This nanobody covered a mostly nonpolar patch of its target, an SDR family NAD(P)-dependent oxidoreductase from an unclassified Mesorhizobium. The patch centered on an exposed strand, with two helices and several loops around it. Enzymes of this family typically hold their cofactor near a glycine-rich loop, and part of that loop lay at the edge of the site. Every structure and outcome below is a model's computed opinion of the interface, not a laboratory measurement.

Target sequence: MSLAGKTAIVTGAGRGLGKAIGLGLASCGADVVLASRTLAELAAVADECRSFGVRAEPLVTDITASDQCDKLVQFCVSRFGKLDIAVCNARIGIHNGVC

Starting nanobody sequence: QVQLQESGGGLVAAGGSLRLSCAASGNFWIEIAFGWYRQAPGKERELVASIRIQYTFKYADSVKGRFTISRDNAKNTVYLAMASLKPEDTAVYYCAASSVERKAMSEQYIMFSTYWGQGTQVTVSS

This is the structural model for those sequences.
Amino acid sequence: MSLAGKTAIVTGAGRGLGKAIGLGLASCGADVVLASRTLAELAAVADECRSFGVRAEPLVTDITASDQCDKLVQFCVSRFGKLDIAVCNARIGIHNGVC
Amino acid sequence: QVQLQESGGGLVAAGGSLRLSCAASGNFWIEIAFGWYRQAPGKERELVASIRIQYTFKYADSVKGRFTISRDNAKNTVYLAMASLKPEDTAVYYCAASSVERKAMSEQYIMFSTYWGQGTQVTVSS
């Protein structure tokens, strides 16, 4: 497991490329926080991630709001103890700085 | 790839001051954020102060007015100046840096890696 013991955030994780990235990280052993604007989609992806034996937590987040990006990071640190990897929309991630 | 080393922790009386340092080394060509976190026994690790893109400073409400984060780019070092220390500031303090991973950049998604120091203990006696 190349990512065992690592923690990650993925935005846009309810569908498309974001979902694929979240599942990929989970399949490699990472605990994941799955963020998007739609809870139902996130819950389904979280269940799929957990089938790999990792922790997965959905969080409804509007990443265009800087304070919600801060809350996303704090959520990961609070739930998993740290944040190692963040995979974010290119335009928003650079501007808002996920840290 | 990036290594962070904290220093400056120790035992100090309430009302005292300390300055924490975090020396950064390694390949952090695109560092976009720096932060100090702390974790007291039995509590969750929490953000204390951060610098993002040099234009944005953030502080936990409990430390505003008492703590100042700063950076010396020439020394690749960031600092946390702590004044008017209280017993509740007792914790292990961790330096964290966020860097863009070059290989993960795309038009749709960017991957950031966060690097953590090993921590430095701050103990404030009453």

Residues are numbered sequentially along each chain, not by an antibody scheme. In the starting model, the binder's long third loop did most of the work. Its Gln108, Ile110 and Phe112 made backbone-to-backbone hydrogen bonds with the target's Ala90, Cys88 and Ala86, while the Tyr109 side chain reached a helix and the glycine-rich loop. Farther out, the binder's Arg52 and Lys58 formed salt bridges with the target's Asp70. This design was the first baseline.

### Trial 1: Tyr109Thr and Ser113Tyr

Engagement of the target by the Tyr109Thr, Ser113Tyr variant was predicted to wane sharply, so the baseline stayed. Tyr109 had packed against the target's Leu17, Ile21, Val87, Cys88 and Asn89, and its side chain had hydrogen-bonded to the backbone of Thr11. Ser113 had only grazed Asp84. The model placed neither new residue reliably. Threonine was probably too small to replace tyrosine's broad contact.

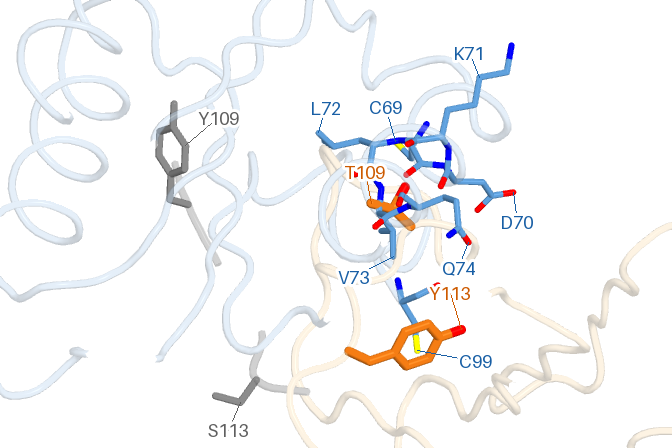
Tyr109Thr and Ser113Tyr laid onto the earlier design's pose, with old side chains gray, new ones orange and target residues blue, including Asp70, Gln74 and Cys99. The close-ups each come from a single predicted structure, whose polar contacts are dashed; only those that persist from model to model count as bonds in the text.

### Trial 2: Ala33Ile, Ser98Gly and Ser113Leu

Binding-wise, the Ala33Ile, Ser98Gly, Ser113Leu variant was predicted to be badly impaired, and the baseline was kept. Ser98 had packed on the target's Cys99, Ala33 had lightly touched the same residue, and Ser113 sat near Asp84. No dependable interface was modelled afterward. These were small contacts to lose, so they did not explain so large a drop.

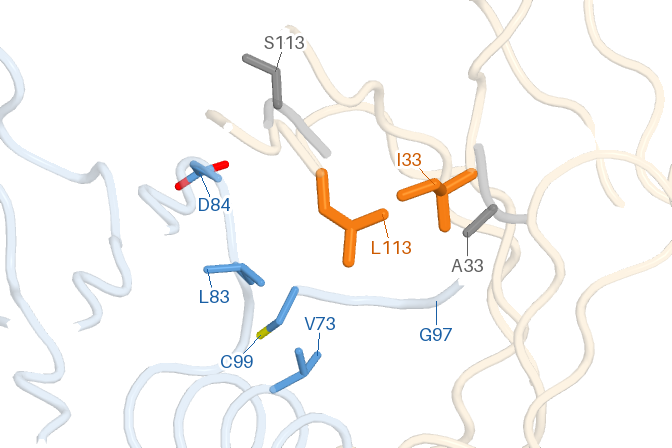
Ala33Ile and Ser113Leu, shown with the target's Val73, Leu83, Asp84, Gly97 and Cys99.

### Trial 3: Ala33Trp, Ser98Ala and Tyr109Arg

Ala33Trp, Ser98Ala and Tyr109Arg together made predicted binding much weaker, leaving the baseline in place. Positions 33 and 98 had met the target's Cys99, while Tyr109 had spanned Leu17 through Asn89. The new contacts could not be modelled with confidence. A likely problem was arginine's positive charge among nonpolar neighbors such as Ile21 and Val87, though the three changes were not separated.

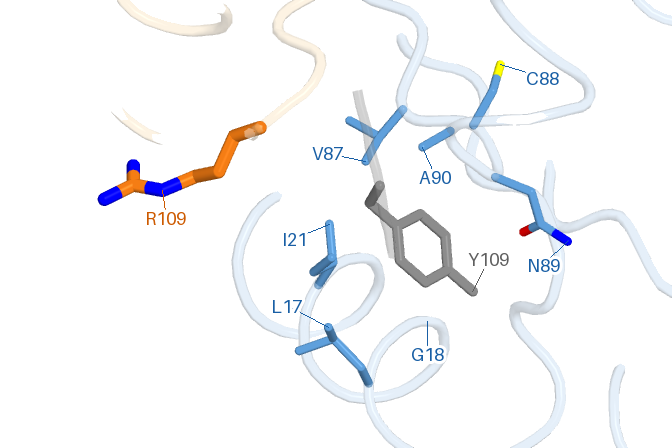
Tyr109Arg laid onto the earlier design's pose, near the target's Leu17, Ile21, Val87 and Cys88.

### Trial 4: Ala33Glu, Tyr109Arg and Ile110Gln

With Ala33Glu, Tyr109Arg and Ile110Gln made together, the binder was expected to bind the target far worse, and the baseline did not move. Besides the tyrosine's contacts, this variant put at risk Ile110, which had packed on the target's Ala90 and Ile94. The model found no trustworthy pose. Adding charged and polar side chains to a largely nonpolar surface probably carried a cost, but no single change could be blamed.

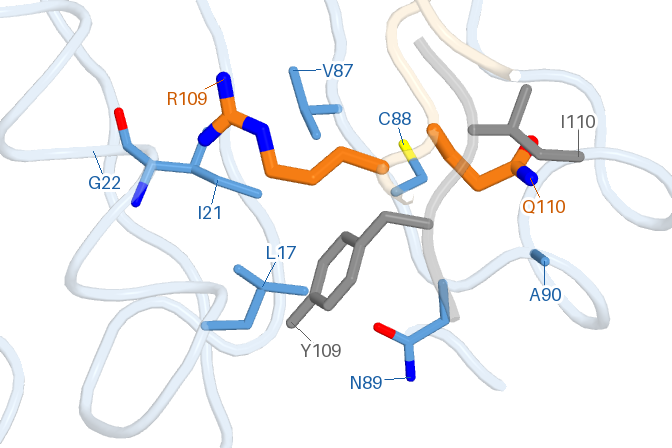
Tyr109Arg and Ile110Gln laid onto the earlier design's pose, near the target's Ile21, Val87, Cys88 and Ala90.

### Trial 5: Glu107Asp and Tyr109Glu

Checked in silico, Glu107Asp with Tyr109Glu looked like a major binder downgrade, and the baseline was retained. Glu107 had only brushed the target's Ala90, and aspartate kept its negative charge. Tyr109 was the larger contact, and the model could not settle its replacement at the interface. Glutamate's charge was probably a poor match for the nonpolar side chains of Leu17, Ile21 and Val87.

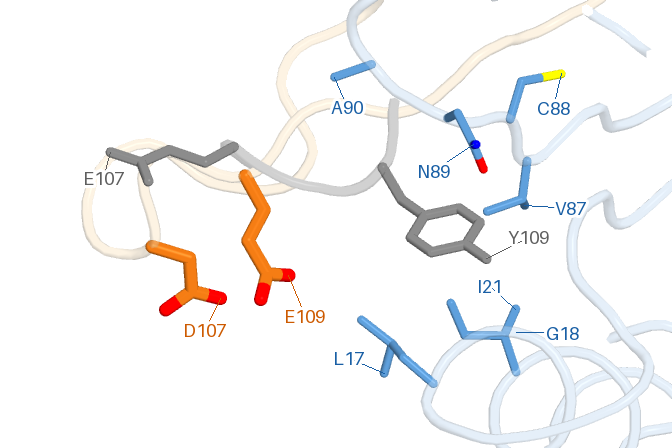
Glu107Asp and Tyr109Glu laid onto the earlier design's pose, near the target's Leu17, Ile21, Val87 and Ala90.

### Trial 6: Phe112Leu and Ser113Lys

Engagement of the target by the Phe112Leu, Ser113Lys variant was predicted to fall steeply, so the baseline carried on unchanged. Phe112 had packed on the target's Ala86, Cys88 and Gly93, and its new counterpart had no reliable placement. Lys113 would have sat near Asp84, where opposite charges should help. The lost aromatic ring was therefore the likelier cause, though the pair left this unproven.

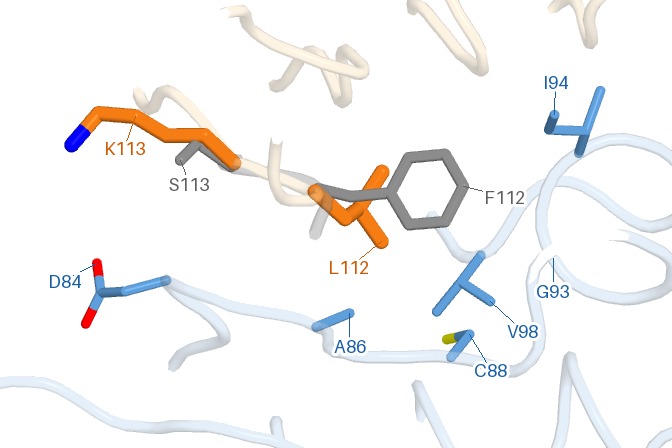
Phe112Leu and Ser113Lys laid onto the earlier design's pose, near the target's Asp84, Ala86, Cys88 and Gly93.

### Trial 7: Ser106Pro, Ser113Val and Thr114Asn

Binding-wise, the Ser106Pro, Ser113Val, Thr114Asn variant was predicted to be greatly improved, and it became the new baseline. Asn114 kept the backbone hydrogen bond with the target's Asp84 and added a side-chain hydrogen bond to the backbone of Leu83. Pro106 lightly touched Leu17 and Ile21, and Val113 still only grazed Asp84. Elsewhere, Met105 gained contact with Val87, while Arg52 lost its salt bridge to Asp70 and Arg45 its contacts with Gln74 and Val77. Asparagine's polar side chain probably suited the exposed Leu83 backbone, but the three changes shared the credit.

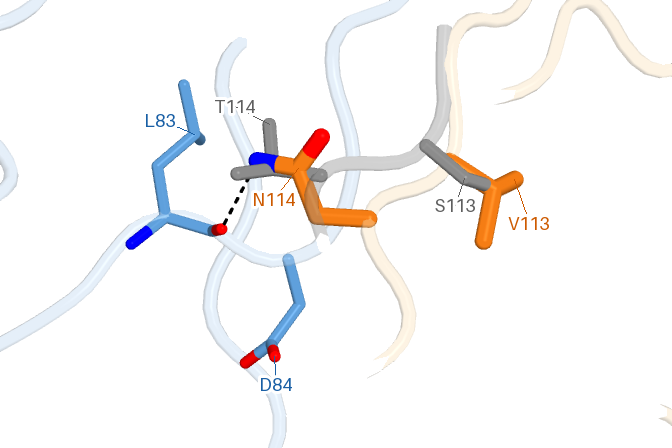
Ser113Val and Thr114Asn beside the target's Leu83 and Asp84.

### Trial 8: Ile110Ser and Phe112Gln

Ile110Ser and Phe112Gln made predicted binding much weaker than the new baseline, which was kept. Ile110 had packed on the target's Ala90, and Phe112 on Ala86 and Gly93. Both also made backbone hydrogen bonds to the strand, yet no firm pose remained. Replacing two nonpolar side chains with polar ones probably weakened the fit to this surface.

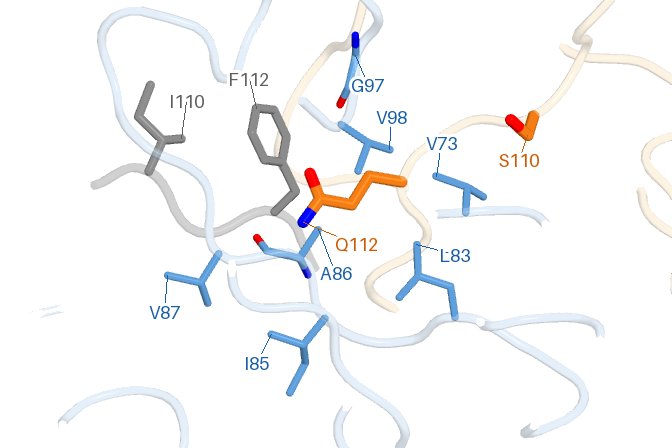
Ile110Ser and Phe112Gln laid onto the earlier design's pose, near the target's Leu83, Ile85, Ala86 and Val87.

### Trial 9: Gln108Leu and Phe112Val

With Gln108Leu and Phe112Val in place, the binder was expected to bind the target far worse, and the baseline held. Gln108 had met Ala90 through its backbone, a bond that a side-chain swap does not directly remove. Phe112 had packed on Ala86 and Gly93. Neither replacement was confidently placed. Valine's smaller, nonaromatic side chain probably covered too little of that surface.

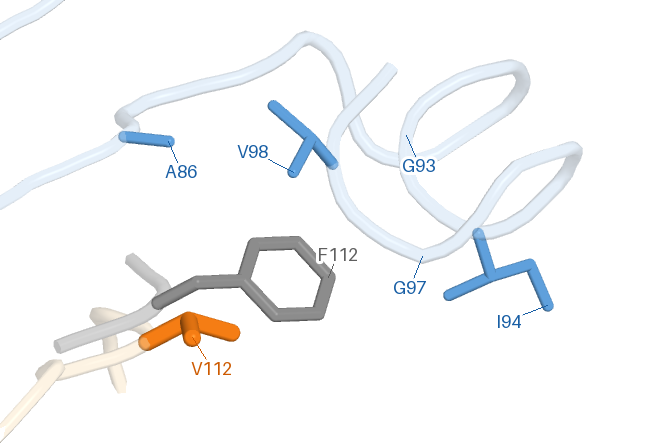
Phe112Val laid onto the earlier design's pose, near the target's Ala86, Gly93, Ile94 and Val98.

### Trial 10: Glu107Asp and Tyr109Ile

Checked in silico, Glu107Asp with Tyr109Ile looked like a severe downgrade, and the baseline remained. In this baseline, the Tyr109 side chain hydrogen-bonded to the backbone of the target's Thr11 and Gly18 and packed on Gly18, Ile21, Val87, Cys88 and Asn89. The variant had no dependable pose. Isoleucine is nonpolar, as are Ile21 and Val87, so the contacts did not fully explain the result.

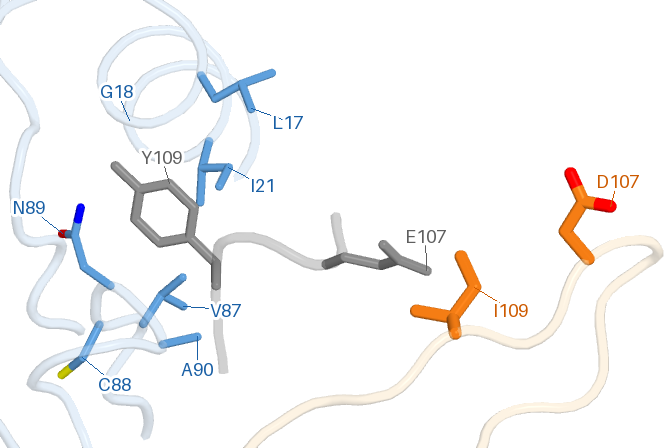
Glu107Asp and Tyr109Ile laid onto the earlier design's pose, near the target's Gly18, Ile21, Val87 and Asn89.

### Trial 11: Gln108Leu, Tyr109Leu and Phe112Ile

Engagement of the target by the Gln108Leu, Tyr109Leu, Phe112Ile variant was predicted to drop heavily, and the baseline was not replaced. The changes touched three neighboring contacts: Gln108 at Ala90, Tyr109 across the helix and strand, and Phe112 at Ala86 and Gly93. None could be placed with confidence afterward. Losing two aromatic rings at once may have left too little contact, though the variant could not apportion blame.

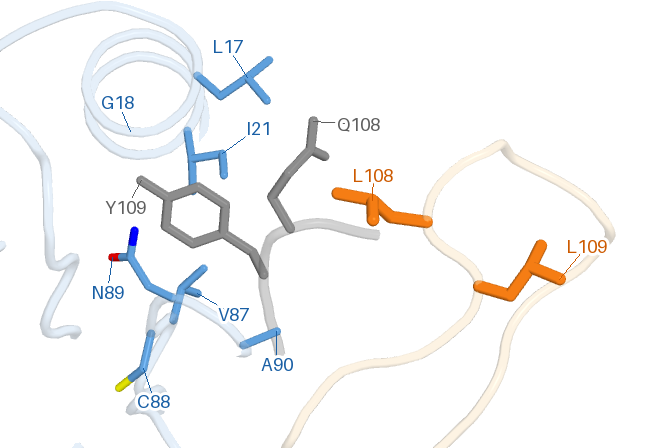
Gln108Leu and Tyr109Leu laid onto the earlier design's pose, near the target's Leu17, Ile21, Val87 and Ala90.

### Trial 12: Pro106Ser and Phe112Leu

Binding-wise, the Pro106Ser, Phe112Leu variant was predicted to be strongly impaired, so the baseline survived. Pro106 had made only light contact with the target's Leu17 and Ile21, and serine had occupied that position in the starting design without preventing a modelled interface. Suspicion therefore fell on losing the Phe112 ring from Ala86 and Gly93, but the pairing left room for doubt.

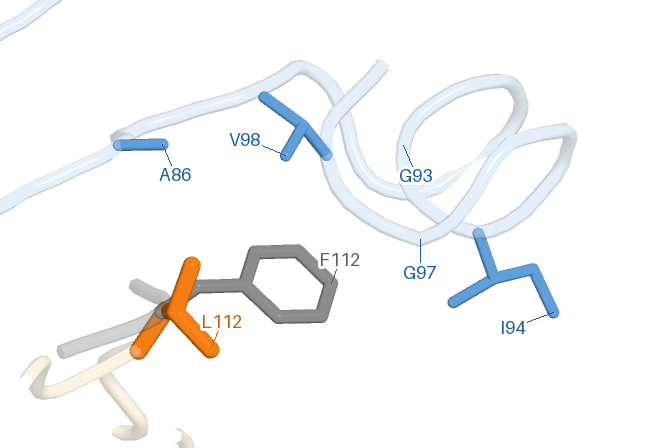
Phe112Leu laid onto the earlier design's pose, near the target's Ala86, Gly93, Ile94 and Val98.

### Trial 13: Tyr109Pro and Asn114Asp

Tyr109Pro and Asn114Asp made predicted binding far weaker, and the baseline was kept. Tyr109 lost its modelled contacts with the helix and strand, and Asn114 its hydrogen bonds with the target's Leu83 and Asp84. One plausible reason was repulsion between the new Asp114 and the target's Asp84, both negatively charged. Proline at 109 may have contributed just as much.

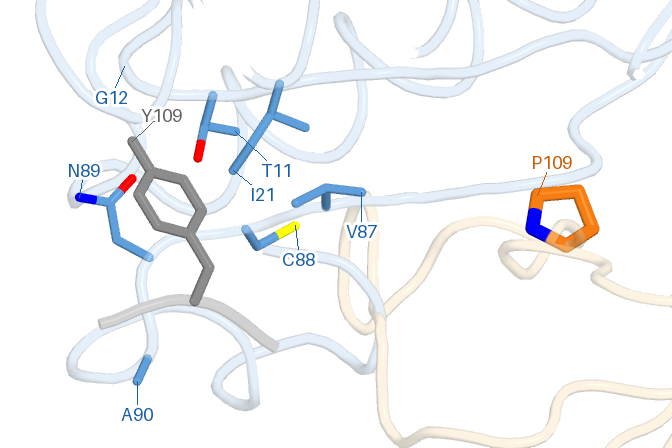
Tyr109Pro laid onto the earlier design's pose, near the target's Thr11, Ile21, Val87 and Cys88.

### Trial 14: Tyr109Lys and Val113Ala

With Tyr109Lys and Val113Ala made, the binder was expected to bind the target much worse, and the baseline stayed put. Val113 had barely reached Asp84, so trimming it to alanine removed little direct contact. Tyr109 had far more to lose, and lysine had no reliable placement. Its positive charge was probably unwelcome near nonpolar Ile21 and Val87.

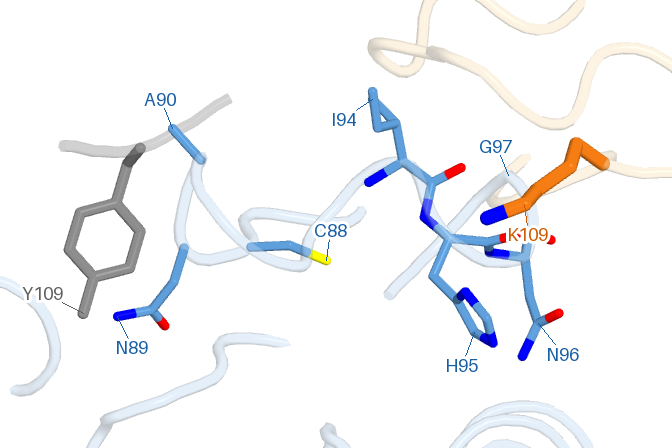
Tyr109Lys laid onto the earlier design's pose, near the target's Cys88, Asn89, Ala90 and Ile94.

### Trial 15: Ile32Leu, Tyr109Leu and Phe112Pro

Checked in silico, Ile32Leu, Tyr109Leu and Phe112Pro together looked like a drastic downgrade, and the baseline was left alone. Ile32 had no steady contact with the target, whereas Tyr109 and Phe112 both did. No convincing pose emerged. Proline is rigid and lacks a backbone N–H, so it probably disturbed the strand-like pairing at Ala86, although the other changes could have added to the loss.

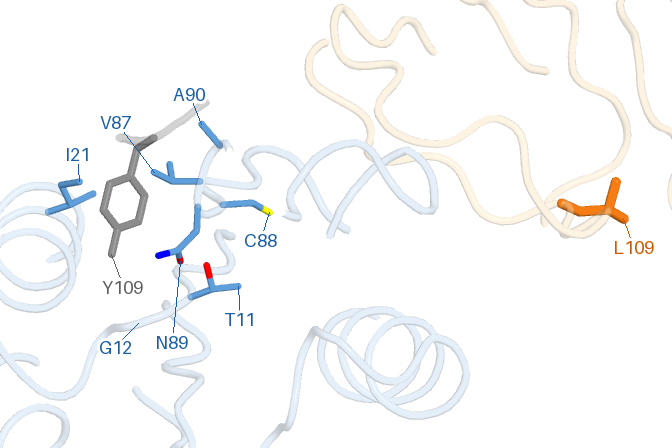
Tyr109Leu laid onto the earlier design's pose, near the target's Thr11, Ile21, Val87 and Asn89.

### Trial 16: Tyr109Arg and Phe112Ile

Engagement of the target by the Tyr109Arg, Phe112Ile variant was predicted to decline greatly, so the baseline stood. Tyr109 had packed along Gly18, Ile21 and the strand, and Phe112 on Ala86 and Gly93. The model could not anchor either replacement. Arginine's charge beside nonpolar residues was a likely handicap, with the lost Phe112 ring a possible second one.

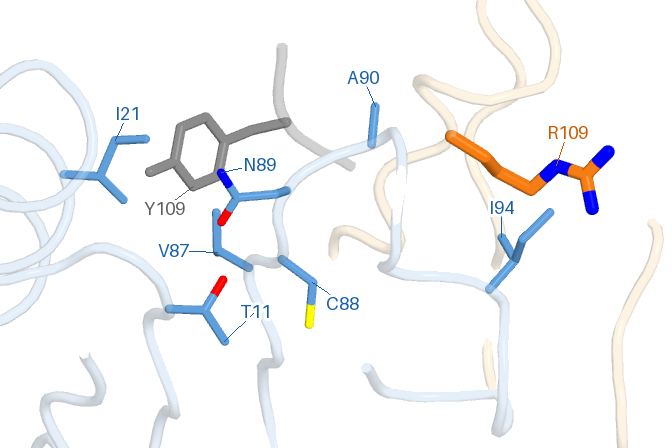
Tyr109Arg laid onto the earlier design's pose, near the target's Thr11, Ile21, Val87 and Ile94.

### Trial 17: Glu107Arg and Tyr109Leu

Binding-wise, the Glu107Arg, Tyr109Leu variant was predicted to be improved, and it became the new baseline. Leu109 kept its packing on the target's Ile21 and Val87 but gave up the tyrosine's hydrogen bonds to Thr11 and Gly18 and its contacts with Cys88 and Asn89. Arg107, like Glu107, only brushed Ala90. Leucine's nonpolar side chain suited the contacts that remained, but the contacts did not explain the gain, nor which change drove it.

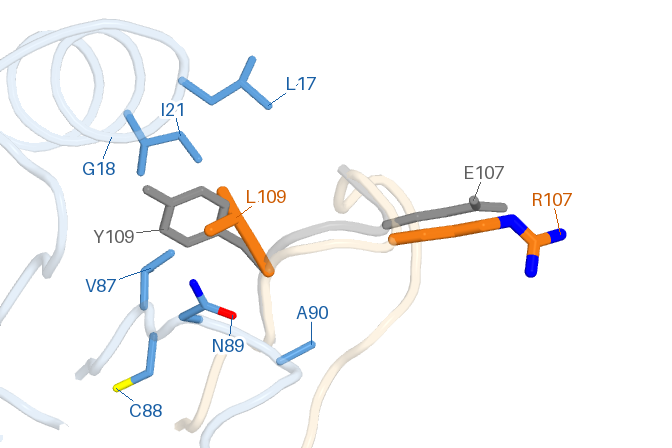
Glu107Arg and Tyr109Leu near the target's Leu17, Ile21, Val87 and Ala90.

### What this target wants from a binder

The trial 17 variant was the best design overall and was predicted to be far better than the start, with moderate confidence in its interface. It carried Ser106Pro, Glu107Arg, Tyr109Leu, Ser113Val and Thr114Asn.

Final nanobody sequence: QVQLQESGGGLVAAGGSLRLSCAASGNFWIEIAFGWYRQAPGKERELVASIRIQYTFKYADSVKGRFTISRDNAKNTVYLAMASLKPEDTAVYYCAASSVERKAMPRQLIMFVNYWGQGTQVTVSS

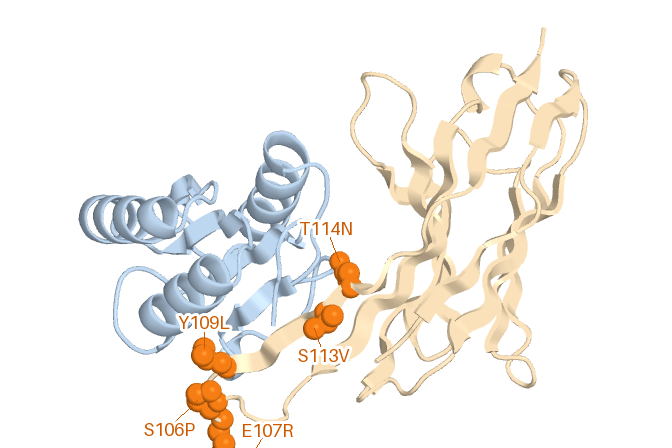
The whole final complex, with the target pale blue, the binder pale orange and the side chains that differ from the start shown as orange spheres.

The predictions favored a third loop that paired with the target's strand through the backbones of Gln108, Ile110 and Phe112, and filled the surface around it with nonpolar side chains. Phe112 looked most worth keeping: leucine, isoleucine, valine, glutamine and proline all failed there, though always alongside other changes. Ile110 also seemed to need a nonpolar side chain, since the variants with serine and glutamine failed, again in combinations.

At position 109, facing the target's Ile21 and Val87, tyrosine worked and leucine worked with Arg107 while Phe112 was intact. Arginine, lysine and glutamate failed in every combination tried, so charge there is best avoided. Threonine, proline and isoleucine failed too, so being nonpolar was not enough by itself.

Near the target's Leu83 and Asp84, a polar, uncharged Asn114 was favored, while the variant with aspartate failed alongside Tyr109Pro. Met105 and Met111 added nonpolar contact, and Glu44 and Trp116 added hydrogen bonds at the edge; none of these four was tested by substitution. The Arg52 salt bridge to Asp70 looked dispensable, because predicted binding improved even as it disappeared.